A phenylalanine on a loop of ferrihemoglobin reductase from Hexamita inflata stands out in this site, with side chains from two helices of a 76-residue minibinder gathered around it.

Target sequence: MHRGKVHPSLKYFLDSLKNYKIISREEAAKRMIKPEEVLQHNTLQDAWASYKGSVYNLTPYCKFHPGGVGSLTSYFGYDITKVTQGIHAFVNVEMFLSAVIVGTLDGEPLVPK

Starting binder: PSPEEIKRFGSGMAQFELFFLAEIVRELGDEKLMRALRRIRRAIEDFAEADSGIEEKLEEISELFDELDELVEEAQ

Predicted structure:
């Protein structure tokens, strides 16, 4: 099966920014988001997740993966802290999340069951 | 976009792509591919901290991903 991968290039990077509003961590700290609100954003086209007490909008990353994003696909709307533990040796999870922060989690993280 | 926006969003996008490939590579179990992942991660971290040559560093990262994609496709 051929995977139509598109890697970051300056053109694709700039195109991705046109549709995403980056906010600072300072702005995000002022926005308290309940877990029930996070859960409303649970599709590839509208994907949020919480991680270690902050809320992130993963939607821009999903644009280049129409077939899903591996293990994270079933976690849209939920907390991803534990599901990402196994790949920290290869991936800086905090770095990929920092660009897409949207707020602070107000309540207990939800996980799928 | 500012240099800081390019580095922040670019490094984030690159780390997310690395996450996706890391799941595939770990299932394959090939140590050469795992070393390639770590090499790409270091290049992304260097890019995120760069004061100059930002566009050149991003292109280098893209080339490393293309090389890894070819190796993964051959190994599947």

That residue is the target's Phe90. Every structure and effect described here is computed, not measured. Each candidate mutates the baseline, the best binder so far.

## Shortening Gln15

Does Gln15Asn make this a better binder? No, a worse one, by prediction. In the binder's first helix, Gln15 hydrogen-bonds to the backbone of target Asn92 and lies against Asn92, Met95 and Phe96. Asparagine keeps only Phe96, probably because it is one carbon too short.

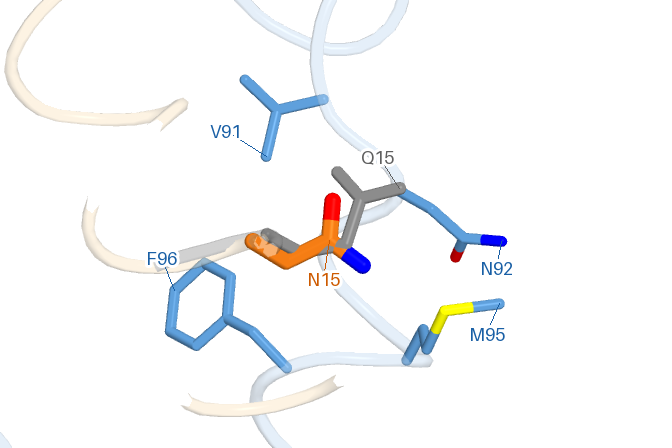
Gln15Asn, with the old side chain gray, the new one orange, and target Asn92, Met95 and Phe96 blue. The close-ups each come from a single predicted structure, whose polar contacts are dashed; the text follows the consensus of the predictions, so the two can differ.

## A charge at 34

Is binding better after Met34Glu, or not? Not better; it is predicted to be about unchanged. Both side chains meet target Phe90 from the second helix, so glutamate's carbon stem may substitute adequately. Met34 stays.

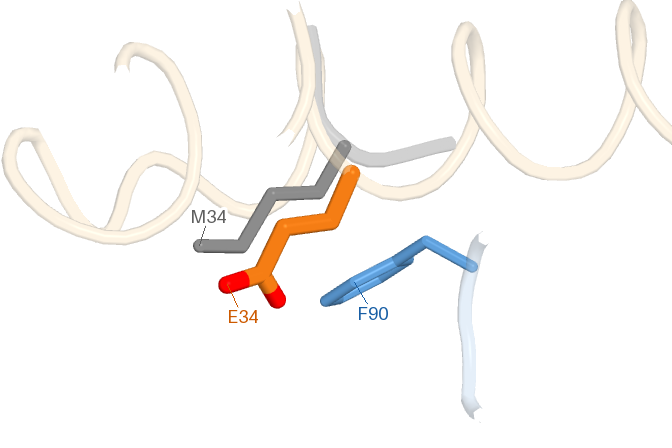
Met34Glu beside target Phe90.

## Glycine at 20

Does Phe20Gly compromise binding? It doesn't; it strengthens predicted binding and enters the baseline. The first-helix ring rested on target His65 and Val69, whereas glycine makes no lasting contact. That loss does not explain the gain. Removing bulk may let the helix settle differently, as binder Met13 now reaches target Phe13.

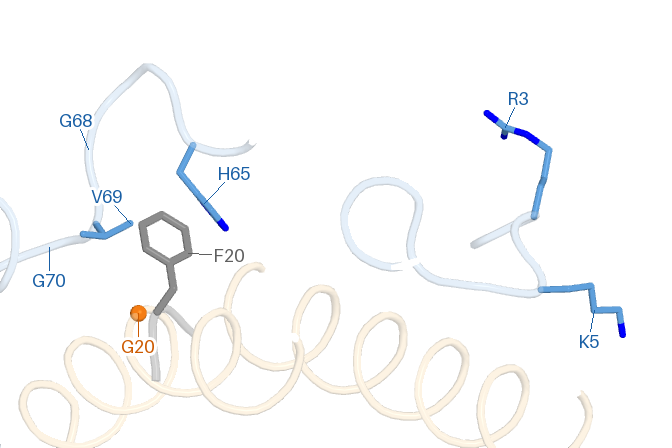
Phe20Gly near target His65, Gly68 and Val69.

## Leucine at 19

Should we expect Phe19Leu to leave binding intact, or change it? Change it, for the worse, in the prediction. On the first helix, Phe19 fits among target Leu72, Thr84, Ile87 and Val91. Leucine trades Thr84 for Phe96 and probably fills this largely hydrophobic patch less fully.

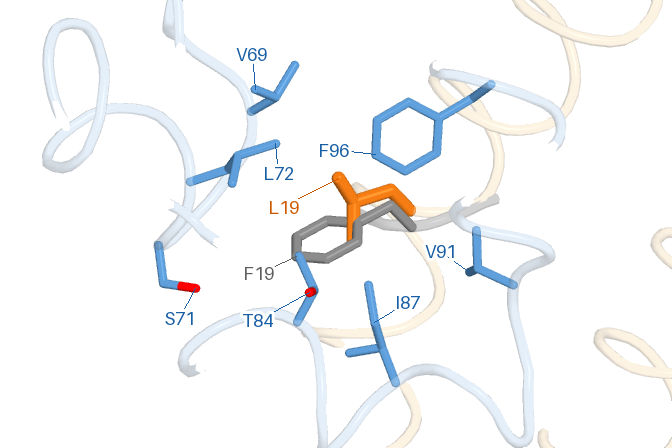
Phe19Leu among target Leu72, Thr84, Ile87, Val91 and Phe96.

## Positions 16 and 23

Is Phe16Trp+Glu23Lys a downgrade from the baseline? Yes, a large predicted downgrade. At first-helix position 16, tryptophan exchanges target Val69 for Leu72 and hydrogen-bonds to the Tyr61 backbone. Two turns along, Glu23 bonded to both backbone and side chain of target Ser71, which lysine only grazes. Either the added bulk or the lost bonds could be responsible.

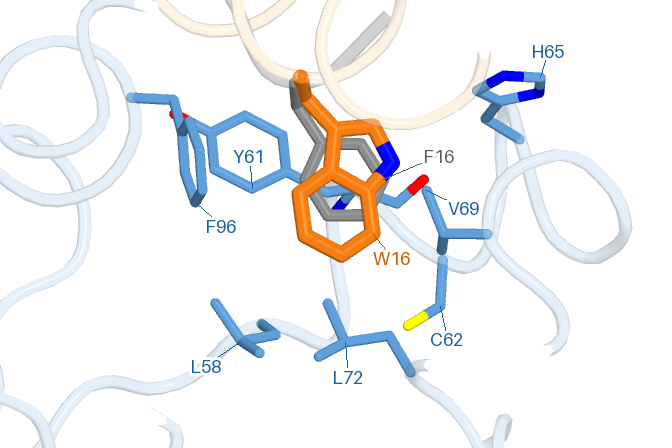
Phe16Trp among target Tyr61, His65, Val69, Leu72 and Phe96.

## Trimming Leu58

What happens to binding if we introduce Leu58Ala? Predicted binding decreases. Leucine on the third helix touches target Leu10, while alanine touches both Ser9 and Leu10. The contacts alone leave the drop unexplained, though a methyl group presumably buries less hydrophobic surface.

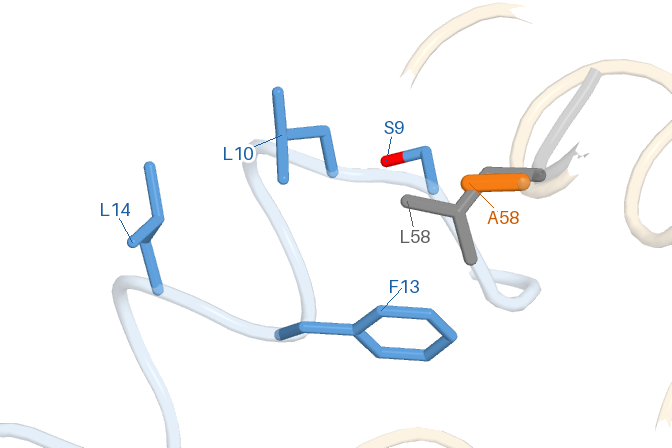
Leu58Ala near target Ser9 and Leu10.

## A ring at 37

Does Leu37Trp make a better binder? No, it is modelled as a worse one. Tryptophan keeps this second-helix contact with target Phe90 and adds a hydrogen bond to its backbone. However, binder Leu18 leaves target Val91, and binder Glu23 loses its bond to the target's Ser71 backbone. The large ring may displace the neighbouring helix.

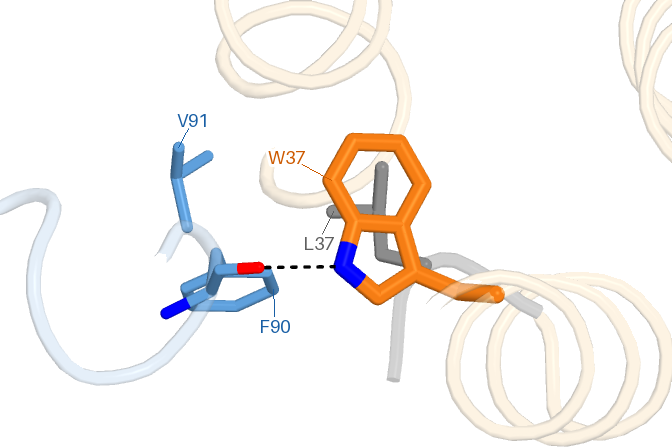
Leu37Trp beside target Phe90 and Val91.

## Leucine at 16

Is binding better after Phe16Leu, or not? It is predicted to be far worse. Leucine retains the ring's target partners, Tyr61, His65, Val69 and Phe96, and adds Gly68, so no missing partner accounts for this. A flat aromatic face probably suits this ring-lined pocket better than a branched chain.

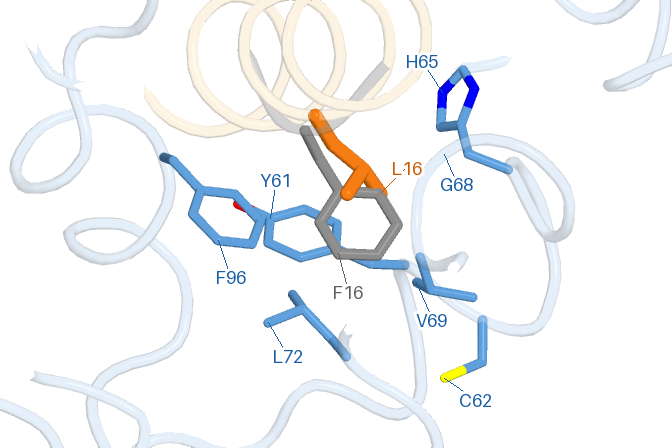
Phe16Leu among target Tyr61, His65, Gly68, Val69 and Phe96.

## Enlarging Phe9

Does Phe9Trp compromise binding? No, predicted binding is essentially intact. Early in the first helix, tryptophan keeps target Phe13, Leu17, Tyr20 and Ile22, loses Ala99, and gains Pro60, Val100 and a hydrogen bond to Ser16. This patch seems to accommodate either ring, and Phe9 stays.

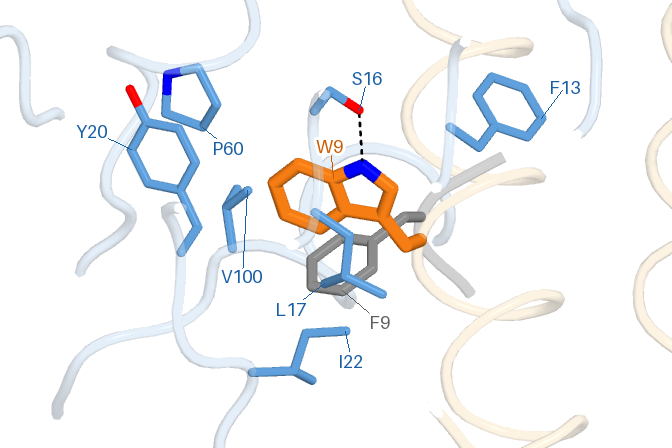
Phe9Trp near target Phe13, Ser16, Leu17, Tyr20 and Pro60.

## Lysine at 26

Should we expect Arg26Lys to leave binding intact, or change it? Leave it about intact, as computed. Both positive side chains reach from late in the first helix to target Gly86 and Phe90, hydrogen-bonding to the Gly86 backbone. They appear to do the same job, and the baseline is unchanged.

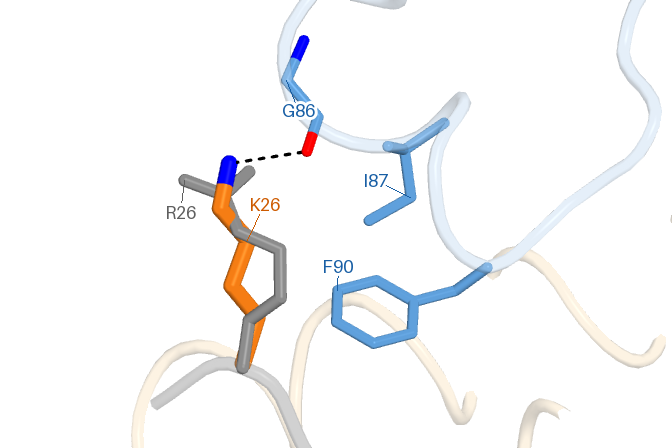
Arg26Lys beside target Gly86, Ile87 and Phe90.

## A methyl at 12

Should Gly12Ala be considered a downgrade? No, it is a predicted upgrade, and joins Phe20Gly in the baseline. Glycine only brushes target Tyr61, Met95 and Phe96; alanine brushes these and Ala99. Its methyl may fill a small gap, and may also steady the first helix, since alanine favors helices more than glycine does.

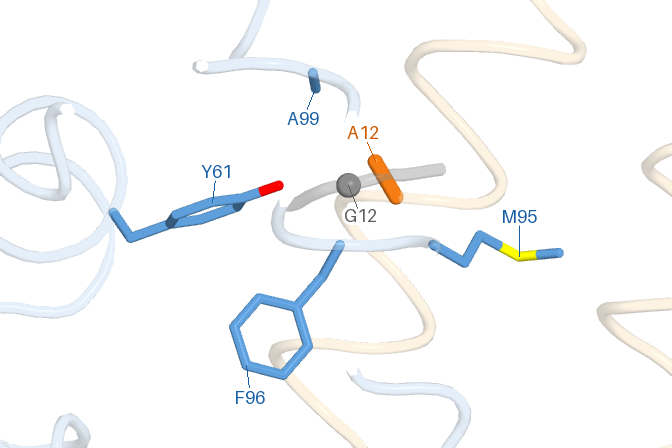
Gly12Ala facing target Tyr61, Met95, Phe96 and Ala99.

## Positions 16 and 41

What happens if we introduce Phe16Leu+Arg41Asp? Predicted binding falls sharply. In the baseline, Phe16 occupies its aromatic pocket, while second-helix Arg41 bonds to the backbone of target His88 and lies along Phe90, Val91 and Asn92. The candidate cannot be placed reliably, so its contacts are unknown. Phe16Leu was already costly alone, and aspartate's share is uncertain.

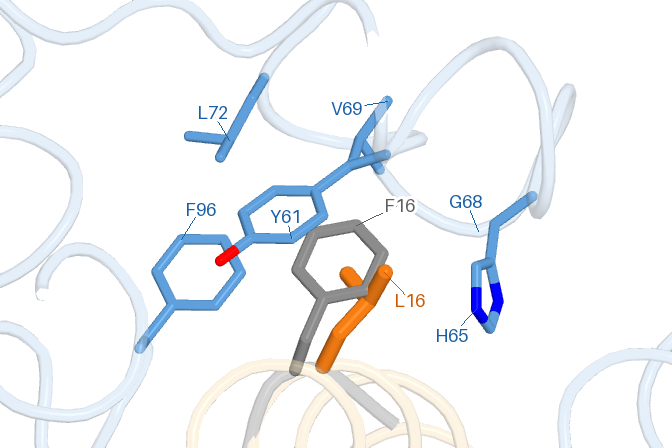
Phe16Leu with target Tyr61, His65, Val69 and Phe96.

## A hydroxyl at 12

Does Ala12Ser make a better binder? No, the prediction is a worse one. Serine replaces alanine's light contacts with hydrogen bonds to target Tyr61 and the backbones of Met95 and Phe96. These may not repay the cost of taking a hydroxyl out of water.

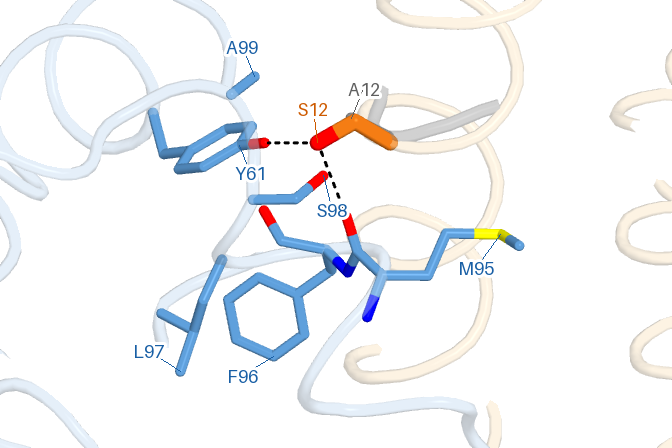
Ala12Ser near target Tyr61, Met95 and Phe96.

## A ring at 69

Is binding better after Asp69Tyr, or not? Computed binding is much worse. Third-helix Asp69 forms a salt bridge with target Arg3, whereas tyrosine finds no stable partner. Losing a negative charge near the start of the target chain is a plausible cause.

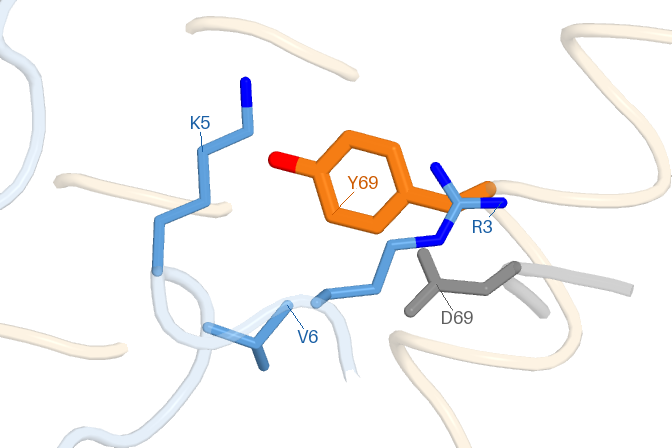
Asp69Tyr near target Arg3, Lys5 and Val6.

## Positions 26 and 69

Does Arg26Lys+Asp69Glu compromise binding? It doesn't; predicted binding strengthens, and both mutations are carried forward. Lysine preserves arginine's contacts with target Gly86, Ile87 and Phe90. Glutamate keeps the negative charge but gives up the salt bridge to target Arg3, merely skimming Met1 and His2. Arg26Lys was neutral on an earlier baseline, which hints at Glu69 or the combination, but the contacts do not explain the gain.

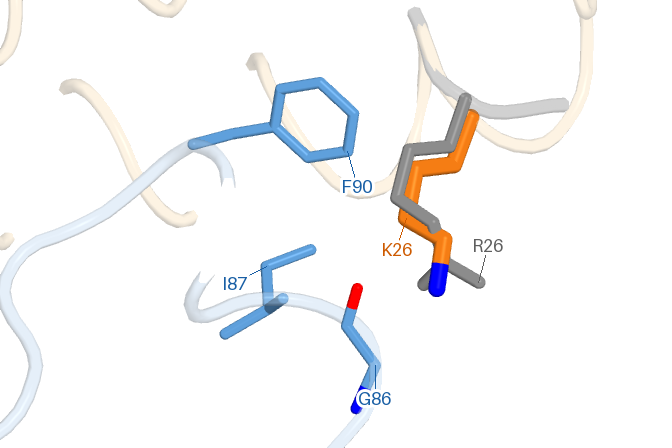
Arg26Lys with target Gly86, Ile87 and Phe90.

## Branching at 12

Should we expect Ala12Val to leave binding intact, or change it? Change it, much for the worse, according to the prediction. Alanine now rests against target Phe96, and valine also reaches Phe13 and Ala99. Yet binder Leu18 and Lys26 lose target Val91 and Phe90 respectively, and binder Glu23 loses its bond to the target's Ser71 backbone. Valine may wedge the helix away.

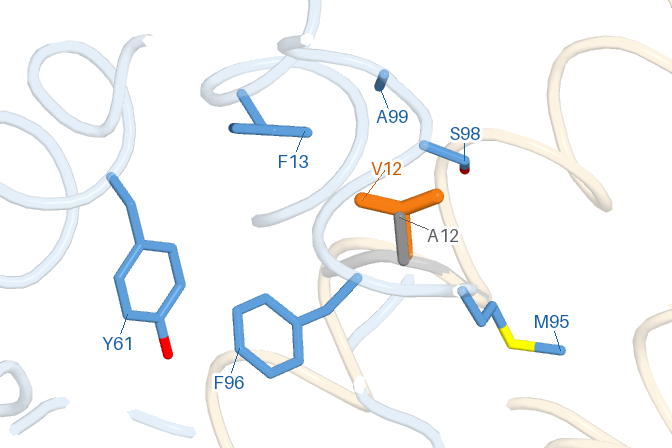
Ala12Val among target Phe13, Tyr61, Phe96 and Ala99.

## What the target asks for

The best design carries Gly12Ala+Phe20Gly+Arg26Lys+Asp69Glu. It is predicted to bind far better than the start, with a confidently modelled interface.

Final binder: PSPEEIKRFGSAMAQFELFGLAEIVKELGDEKLMRALRRIRRAIEDFAEADSGIEEKLEEISELFDELEELVEEAQ

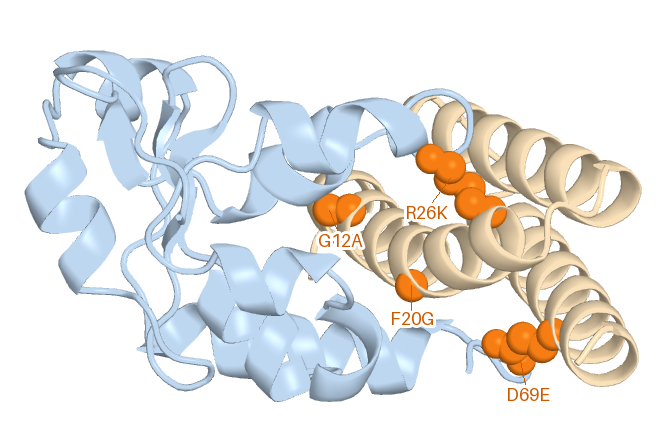
The final complex, with the target pale blue, the binder pale orange, and side chains that differ from the start as orange spheres.

The predictions favor a closely fitted first helix. On the binder, that means Phe16 in the aromatic pocket, Phe19 on the adjoining hydrophobic patch, and either phenylalanine or tryptophan at 9. Small residues matter too: alanine is preferred at 12 over glycine, serine or valine, and glycine at 20 over phenylalanine.

Around this core, the favored design hydrogen-bonds through Gln15 to target Asn92, Glu23 to target Ser71, Lys26 to target Gly86, and Arg41 to target His88, although Glu23 and Arg41 are never tested alone. The predictions also favor leucine at binder positions 37 and 58 and an acidic residue at 69, while 34 accepts methionine or glutamate. They argue against shortening Gln15, replacing the core rings with leucine, and putting bulky groups at 12 or 69 or tryptophan at 37, even where new contacts appear.